Engineer: What makes this site hard to bind?

Analyst: It asks for two chemistries at once. A greasy patch of aromatic rings wants to be covered by something equally greasy, while the acids and lysines around it want partners of opposite charge. A binder has to satisfy both without burying a charge against the rings.

Engineer: The target is a four helix bundle protein from an unclassified Pedobacter, and the binder is an antibody Fv. I number each chain sequentially, heavy and light separately.

Target: MKGWQVSFKLSNEIDIIAKSFPRIELFSLANQIKKAADSVNLNIAEGCMGQSKAEFSRFLTYSVRSGLEVVSCLFMAFSRDYITETEFKRLYAEYEQLCKMISKLKNSL

Starting design: VH: QVQLQQSGPELVKPGVSVKISCKASGYTSITARMYWVKQRPGQGLEWIGWIFPYTRYIKYNEKFKGKATLTADTSSSTASMQLSSLTSEDSAVYFCARYESYESVYWGQGTSVTVSS VL: DIVLTQSPASLAVSLGQRATISCRASESLIWKGEQKLNWYQQKPGQPPKLLIYRASNLASGIPARFSGSGSRTDFTLTINPVEADDVATYYCQQDKKGPLTFGSGTKLEIK

Computed backbone of the complex, before any changes:
């Protein structure tokens, strides 16, 4: 529940930031980071609808992997001068915390 | 506090390569970058590039592509720069610097490289 | 490349007086609401030391007698009052656009 709420909030923030990327990135880095951020949330939701703890755990694994993909995209966006260091460090910390939250939930199953 | 210790001075002949190391002690952040800067007398300061040690993302000043190669070994907390095909133009003091945040930047003591014929 | 032009190249200031160092950028240093200009101090035989970041913010551990001002293309470092420990060369540096570049430096001496 909490992980879903945080992932939803962060996906909206990523959407706003990705819109500021140069047009050349529209179908590449901007698209990739938006899809990865949305997948964190969608995998939590799909896992909650699963019929077993094993299935739920599998979707939480996918969710963490999507979160790591967002982090990788943040490093690329910063390296290409698309986001400020303040934005980069804050979003990195938020996704690190979110991935920890999801992993804790997974381990409790 | 972060402290950066660079390797000692190098006196080398033209055409060889040299590797300068920069060891960090104290706290290290995954999002901190290690910068490299060249300083020749009368030329001021030139940025060579930076590396994210944990993710291996690197950005070079185009002037130094092919001259400098940045690497990092997270197990030893050491970043390194290799300078290839040395010429007299490469004689300088080289600094590593760790950019922990906008507010906090830590510098190594510098490594003198002298290329003599 | 963004060129940073510092003036003067050197200055001599009496202890207790004000020193003013200028840095002019070849283009605006505003990016996403931030002024991408920093100031460094370098003493002989030592590495550079960050004084001011984002034009006007005092770096950690730097005394309040250092201050930065200006915007867009015209920036100023002020030292008031100047103390003996301030004998050094001062550099402005931009981090808006790669390659990161430094000004040519201003050498401060005590009269």
């Amino acid at each position: 529940m909490k992980g879903w709420q945080v992932s939803f909030k962060l996906s909206n923030e990523i959407d706003i930031i990705a819109k500021s990327f140069p047009r050349i990135e529209l179908f590449s880095l901007a698209n990739q980071i938006k899809k990865a951020a949305d997948s964190v949330n969608l995998n939590i939701a799909e896992g909650c609808m699963g019929q077993s703890k094993a299935e739920f755990s599998r979707f939480l694994t996918y969710s963490v992997r999507s979160g790591l993909e967002v982090v990788s995209c943040l490093f690329m966006a910063f390296s290409r001068d698309y986001i400020t260091e303040t934005e980069f460090k804050r979003l990195y910390a938020e996704y690190e915390q979110l991935c920890k939250m999801i992993s804790k939930l997974k381990n409790s199953l | 506090q972060v402290q950066l210790q660079q390797s000692g001075p190098e006196l080398v002949k033209p055409g060889v390569s040299v590797k300068i190391s920069c060891k960090a002690s104290g706290y290290t952040s995954i999002t901190a970058r290690m910068y490299w800067v060249k300083q020749r007398p009368g030329q001021g300061l030139e940025w060579i590039g930076w590396i994210f040690p944990y993710t291996r993302y690197i950005k070079y000043n185009e002037k130094f592509k092919g001259k400098a190669t940045l690497t990092a070994d997270t197990s030893s907390s050491t970043a390194s720069m290799q300078l290839s095909s040395l010429t007299s133009e490469d004689s300088a003091v080289y600094f590593c610097a760790r950019y922990e945040s906008y507010e906090s930047v830590y510098w190594g003591q510098g490594t003198s490289v002298t290329v003599s014929s | 490349d963004i060129v940073l032009t510092q003036s003067p190249a050197s200055l001599a200031v009496s202890l207790g007086q004000r020193a003013t160092i200028s840095c002019r950028a070849s283009e605006s240093l505003i990016w996403k609401g931030e002024q991408k200009l920093n100031w460094y101090q370098q003493k002989p035989g030592q590495p550079p030391k960050l004084l001011i970041y984002r034009a006007s913010n005092l770096a950690s551990g730097i005394p309040a007698r250092f201050s930065g001002s200006g915007s867009r293309t015209d920036f100023t470092l002020t030292i008031n009052p100047v103390e003996a420990d301030d004998v050094a060369t001062y550099y402005c540096q931009q981090d808006k656009k790669g390659p990161l570049t430094f000004g040519s430096g201003t050498k401060l001496e005590i009269k």

Analyst: Everything said here about structures and outcomes comes from a structure prediction model, not from an experiment. Whether any of these designs really binds is unknown.

Engineer: The first step makes two swaps, heavy F52M in CDR-H2 and light K32V in CDR-L1. How does it fare?

Analyst: It ranks far worse, so the starting design remains the parent. There, heavy F52 lies against the target's F75, F78 and F88, and light K32 forms a salt bridge with the target's E87. The variant has no reliable predicted placement. Valine cannot replace lysine's charge and methionine has no ring, which may be why, though the two losses can't be separated.

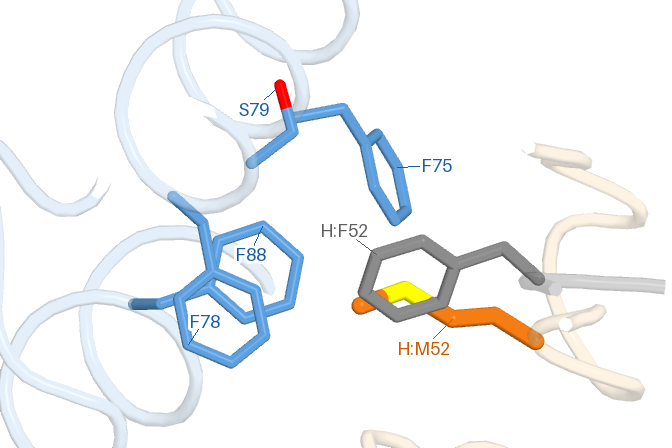
Heavy F52M beside the target's F75, F78, S79 and F88, with the old side chain in gray, the new one in orange and the target in blue. Only one of the repeated predictions is pictured each time, with dashes for its possible hydrogen bonds; only those that persist from model to model count as bonds in the text.

Engineer: Next, two neighbors in CDR-L3: light K97R and light G98T.

Analyst: This pair ranks better, and both swaps join the parent. K97 had no lasting contact and G98 only grazed the target's D81. Now R97 rests against D81, while T98 hydrogen-bonds to it through both backbone and side chain. Threonine brings a hydroxyl that glycine lacks, a likely part of the gain. Heavy K59 loses its salt bridge with D81 in this model.

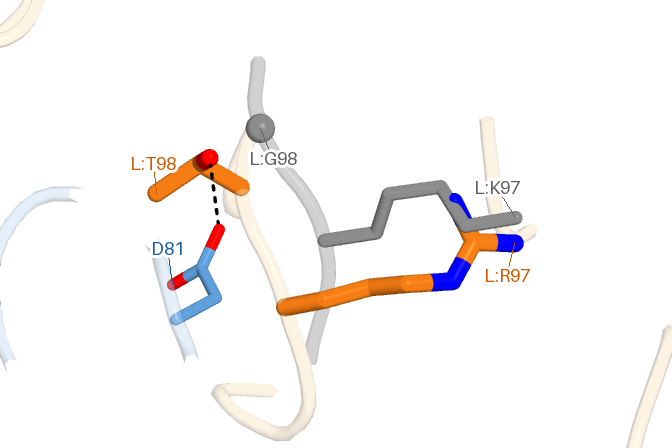
Light K97R and G98T beside the target's D81.

Engineer: Then heavy T31Y in CDR-H1, heavy Y99S in CDR-H3 and light A59V in CDR-L2.

Analyst: Predicted binding is far weaker, and the parent stays. Its heavy T31 touches the target's F88 and Y92 and hydrogen-bonds to K89. Heavy Y99 makes only slight contact with E85, and light A59 none that lasts. The model can't settle on a pose for the variant. Tyrosine may simply be too large at 31, but nothing here isolates that swap.

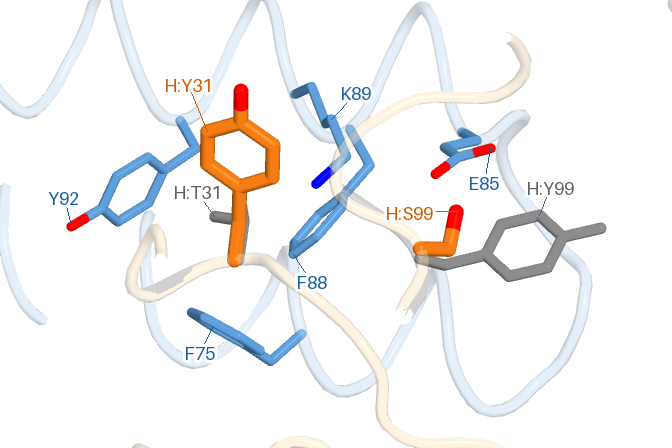
Heavy T31Y and Y99S, laid onto the earlier design's pose, near the target's F75, E85, F88, K89 and Y92.

Engineer: What about heavy Y99N, light K32Y and light T98N together?

Analyst: Far worse in rank, so none is kept. In the parent, light K32 bridges to the target's E87 and its side chain hydrogen-bonds to the backbone of Y82, while light T98 holds D81. With all three changed, no dependable arrangement is predicted. Tyrosine has no positive charge to offer E87, a plausible cause among three.

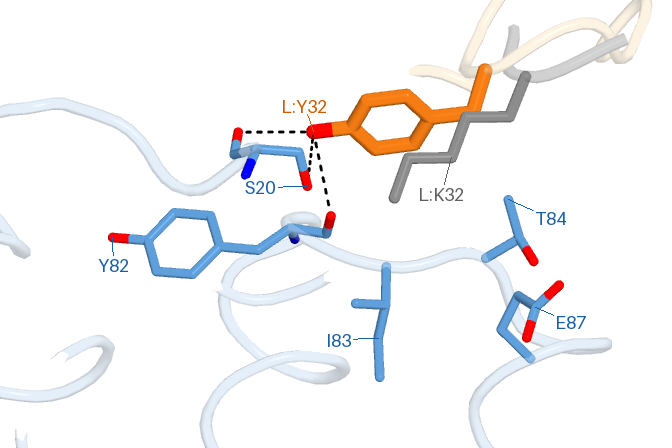
Light K32Y with the target's S20, Y82, I83, T84 and E87.

Engineer: Now heavy R33F in CDR-H1 with heavy Y54R in CDR-H2.

Analyst: Predicted affinity is higher, and both swaps carry forward. R33 had a salt bridge with the target's E85 and touched F78. F33 gives up that bridge but lies against F75, F78, E85 and F88. Y54 had no steady partner, whereas R54 bridges to E96, despite sitting near the like-charged K100. The pair seems to put grease on grease and charge on charge, but the model can't say which swap matters more.

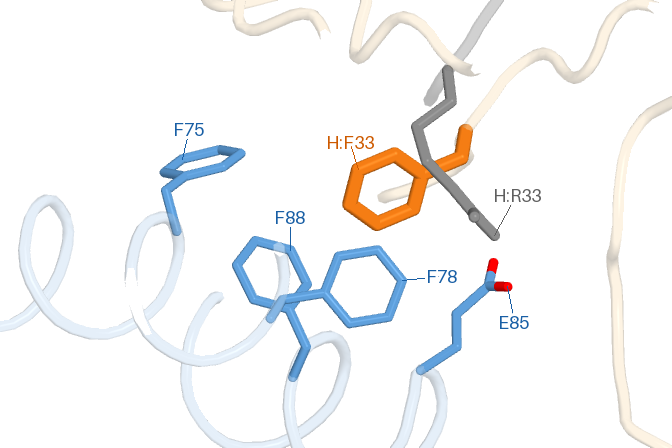
Heavy R33F among the target's F75, F78, E85 and F88.

Engineer: The following step is heavy Y35D in CDR-H1 plus heavy K59W in CDR-H2.

Analyst: That ranks far worse; the parent is unchanged. Its Y35 hydrogen-bonds to the target's E85, and its K59 bridges to D81 and reaches the backbone of S79. The variant yields no trustworthy complex. An aspartate facing E85 sets acid against acid, which probably hurts, and tryptophan also removes K59's charge.

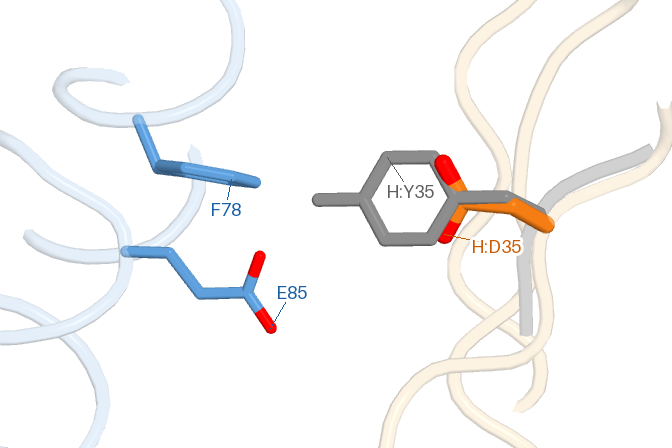
Heavy Y35D, laid onto the earlier design's pose, near the target's F78 and E85.

Engineer: Try heavy Y35N, heavy W50Y and light T98Y.

Analyst: The parent survives again, since predicted binding drops by a large margin. It has Y35 on the target's E85, W50 across F78 and S79, and light T98 bonded to D81. All three contacts are in doubt once the predicted pose is lost. Tyrosine at light 98 is far bulkier than threonine and may not fit, but the other two swaps could be just as responsible.

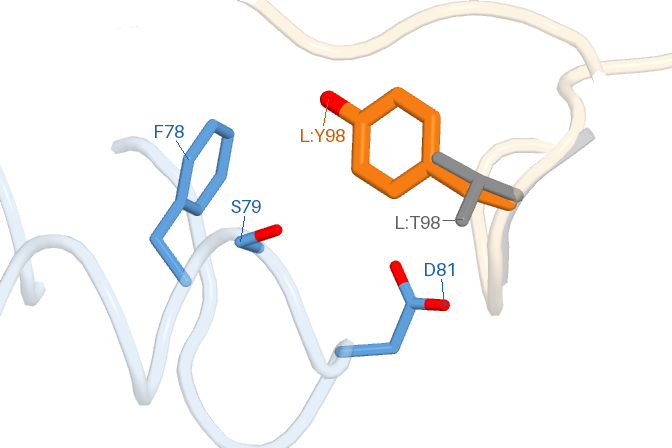
Light T98Y, laid onto the earlier design's pose, with the target's F78, S79 and D81.

Engineer: And heavy R54Y with light W31L?

Analyst: Much lower predicted affinity, so neither swap is adopted. The first undoes the parent's salt bridge to the target's E96. The second takes an aromatic ring off D81, Y82, I83 and T84. The binder no longer docks with any confidence, perhaps because one charge pair and one broad ring go together.

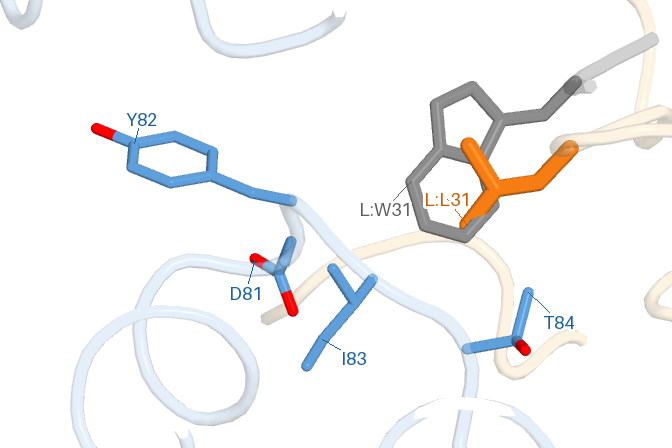
Light W31L near the target's D81, Y82, I83 and T84.

Engineer: Heavy K59Y and light K32T come next.

Analyst: This step ranks far worse, and the parent holds. Both lysines have acidic partners on the target, D81 for heavy K59 and E87 for light K32. Neither replacement carries a charge, which likely explains why the predicted complex becomes uncertain. How the blame divides is unknown.

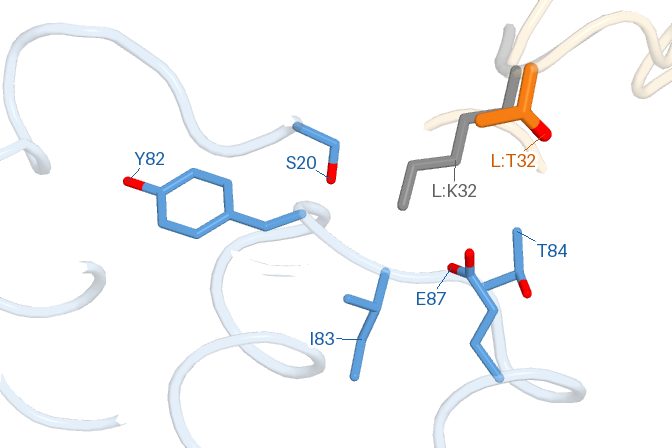
Light K32T, laid onto the earlier design's pose, near the target's S20, Y82, I83, T84 and E87.

Engineer: Heavy Y57R in CDR-H2 and heavy Y99F in CDR-H3?

Analyst: Neither is kept, because the predicted binding is far weaker. Y57 lies on the target's F75, and Y99 touches E85 while its backbone hydrogen-bonds to K89. No firm pose emerges for the variant. Arginine puts a charge where a ring had met a ring, a poor trade if that is the cause.

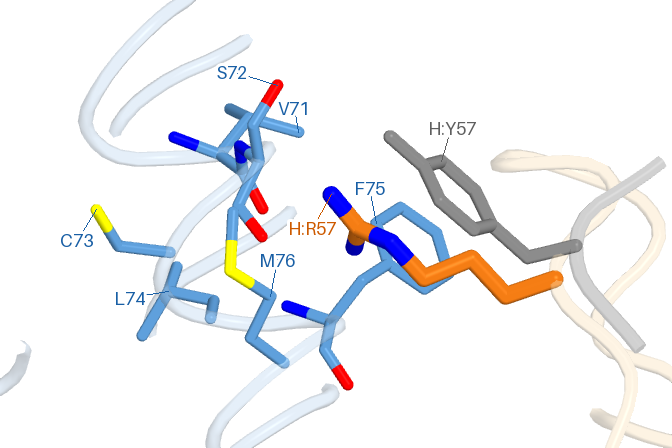
Heavy Y57R, laid onto the earlier design's pose, with the target's V71, S72, C73, L74, F75 and M76.

Engineer: A subtler step: heavy Y35F and light K96G.

Analyst: Subtle on paper, yet it ranks far worse, and the parent remains. Phenylalanine keeps the ring but loses the hydroxyl that lets Y35 hydrogen-bond to the target's E85. Light K96 has no lasting contact to lose. The missing hydroxyl is therefore the likelier reason the pose becomes unreliable, though glycine could also loosen the loop.

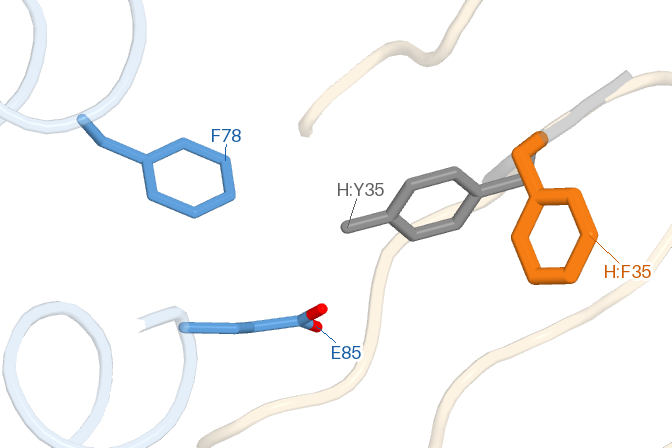
Heavy Y35F, laid onto the earlier design's pose, near the target's F78 and E85.

Engineer: Then heavy S29K in CDR-H1 with light K32Y.

Analyst: A large drop in predicted affinity, and no change of parent. Heavy S29 has no steady partner, whereas light K32 again holds the target's E87 and the Y82 backbone. The model finds no convincing placement. Losing the charge opposite E87 is the simplest reading, but a new lysine at heavy 29 could contribute.

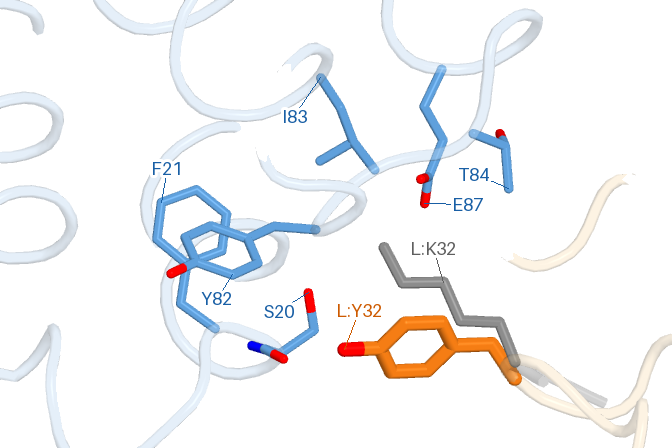
Light K32Y, laid onto the earlier design's pose, with the target's S20, F21, Y82, I83, T84 and E87.

Engineer: Heavy F33L and heavy F52Y, both at the aromatic patch.

Analyst: Far worse once more, so both phenylalanines stay. F33 covers the target's F75, F78, E85 and F88, and F52 covers F75, F88 and Y92. Leucine gives up a ring and tyrosine adds a polar hydroxyl. Either could disturb this greasy contact, and the variant has no clear predicted pose.

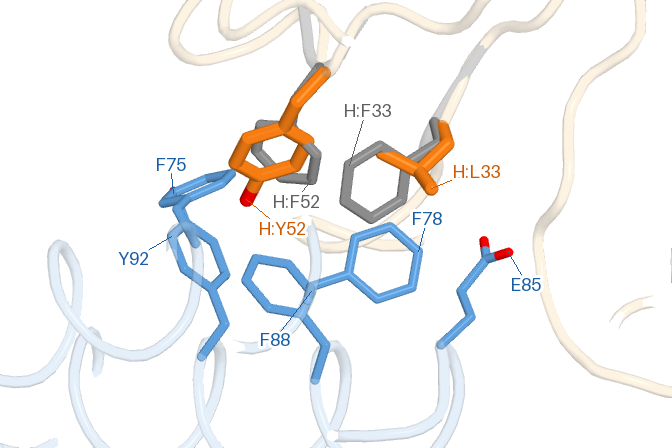
Heavy F33L and F52Y, laid onto the earlier design's pose, among the target's F75, F78, E85, F88 and Y92.

Engineer: Heavy R54Y, light K32N and light R97M?

Analyst: Predicted binding falls steeply, and the parent is retained. Three positive charges disappear from beside acids on the target: R54 from E96, K32 from E87 and R97 from D81. That shared loss probably explains why the model can no longer place the binder, without showing which charge counts most.

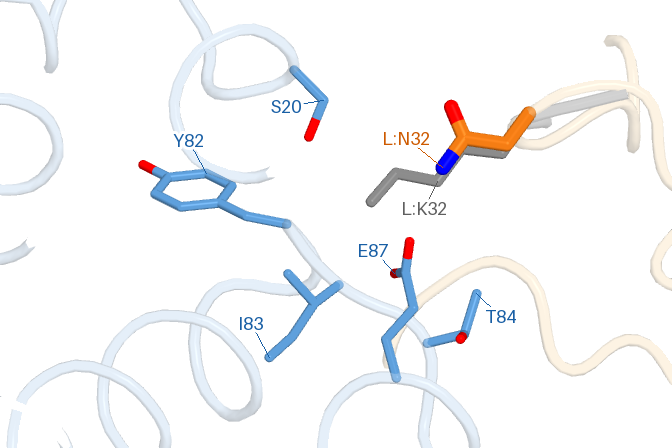
Light K32N, laid onto the earlier design's pose, near the target's S20, Y82, I83, T84 and E87.

Engineer: Heavy S29M, heavy Y35D and heavy Y57L.

Analyst: It ranks worse, though not drastically, and the parent stands. This time a pose is predicted, but a shifted one. D35 leaves the target's E85 and bridges to K89, and L57 touches F75, F88 and Y92. Meanwhile F33 moves off F75 and F78. M29 finds no steady partner. The new contacts apparently don't repay that lost aromatic cover.

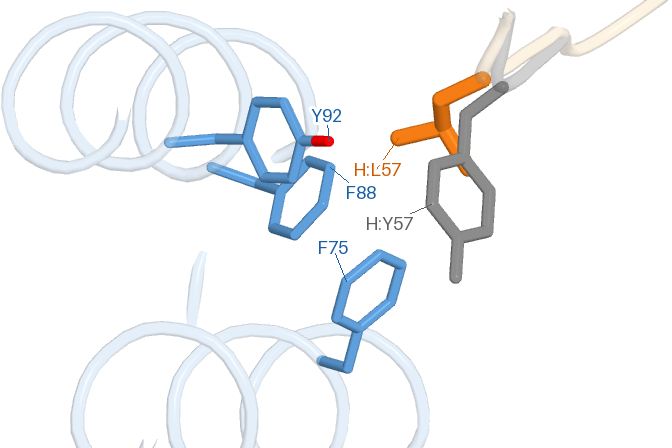
Heavy Y57L with the target's F75, F88 and Y92, the old binder laid onto the new pose.

Engineer: Heavy A32V and heavy Y57N?

Analyst: Far weaker predicted binding, so the parent is kept. The contacts explain little of it. N57 still touches the target's F75, and A32 had only brushed K89, a contact V32 lacks. F33 does come away from F75. Asparagine is smaller and more polar than tyrosine, so it may cover the ring less well, but the size of the drop remains unexplained.

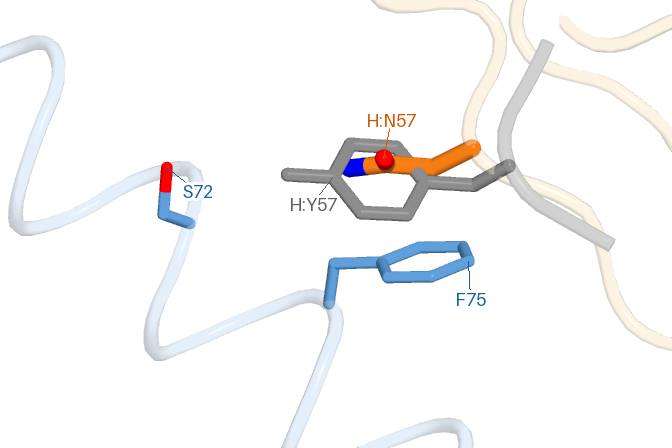
Heavy Y57N beside the target's S72 and F75.

Engineer: Now heavy Y99S, light W31F and light L100Y.

Analyst: This one ranks better, and all three swaps enter the parent. S99 hydrogen-bonds to the target's E85 and keeps the backbone bond to K89. F31 still covers Y82, I83 and T84 but leaves D81. Y100 barely meets F78. Heavy Y57 also gains a hydrogen bond to S72, while F33 loses F75. A small hydroxyl at 99 seems to suit E85, but credit can't be assigned to one swap.

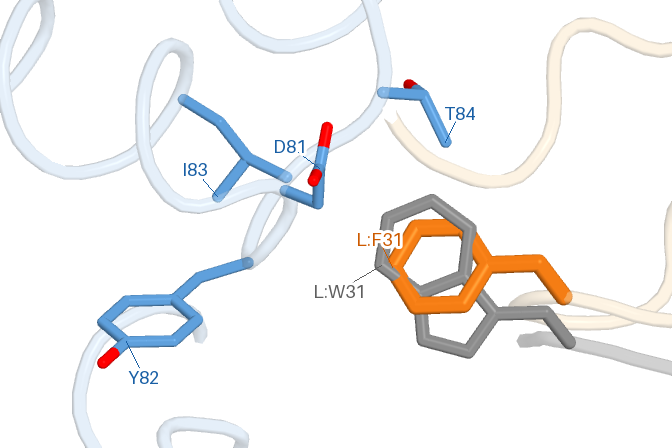
Light W31F with the target's D81, Y82, I83 and T84.

Engineer: And heavy T31G with heavy F33W?

Analyst: It ranks far worse, and the parent is unchanged. W33 actually regains the target's F75 and keeps F78, E85 and F88, so a larger ring alone brings no predicted benefit. G31 loses T31's contact with Y92 and only skims K89. The missing side chain may matter, but the contacts don't account for so large a fall.

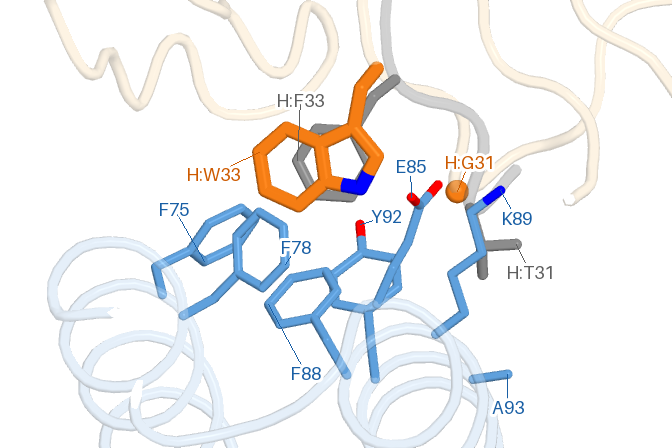
Heavy T31G and F33W near the target's F75, F78, E85, F88, K89, Y92 and A93.

Engineer: Which design is best overall?

Analyst: The one formed by heavy Y99S, light W31F and light L100Y, on top of heavy R33F and Y54R and light K97R and G98T. It ranks far better than the start.

Final design: VH: QVQLQQSGPELVKPGVSVKISCKASGYTSITAFMYWVKQRPGQGLEWIGWIFPRTRYIKYNEKFKGKATLTADTSSSTASMQLSSLTSEDSAVYFCARSESYESVYWGQGTSVTVSS VL: DIVLTQSPASLAVSLGQRATISCRASESLIFKGEQKLNWYQQKPGQPPKLLIYRASNLASGIPARFSGSGSRTDFTLTINPVEADDVATYYCQQDKRTPYTFGSGTKLEIK

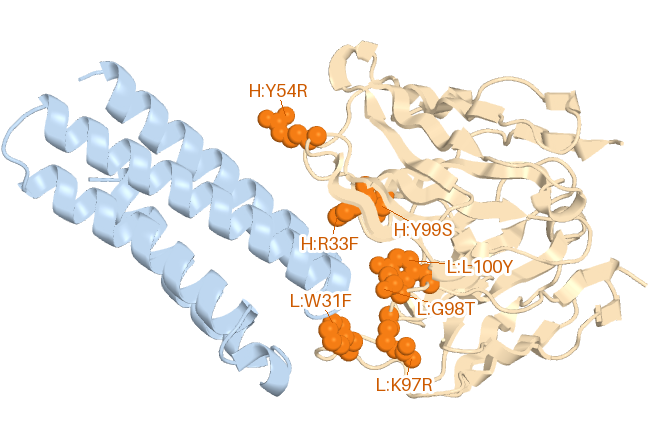
The whole final complex, with the target in pale blue, the binder in pale orange and the side chains that differ from the start as orange spheres.

Engineer: So what does this target want from a binder?

Analyst: The predictions favor greasy rings at heavy 33 and 52, over the target's F75, F78, F88 and Y92. Phenylalanine is the best choice seen at both; leucine and tryptophan at 33, and methionine and tyrosine at 52, all sit in steps that fail. Heavy 57 favors tyrosine, with arginine, leucine and asparagine all in losing steps. Heavy W50 also looks worth keeping, on the evidence of a single step.

Around the rings, charge and polarity matter. Light 32 shows the steadiest pattern: valine, tyrosine, threonine and asparagine all appear in far worse steps, so keep the lysine that faces E87. Heavy 59 likewise favors lysine, and heavy 54 favors arginine for E96. Heavy 35 favors tyrosine, whose hydroxyl meets E85. In CDR-L3, R97 and T98 suit D81.

Size matters too. Heavy 31 favors threonine over tyrosine or glycine, and light 31 accepts tryptophan or phenylalanine but not, it seems, leucine. Heavy 99 depends on context, since serine appears in both a failed step and the best design.

Avoid stripping the lysines and arginines that face acids, placing an acid opposite E85, or setting a charge on F75. Every step combines swaps, so these are patterns to test one at a time, not proven rules.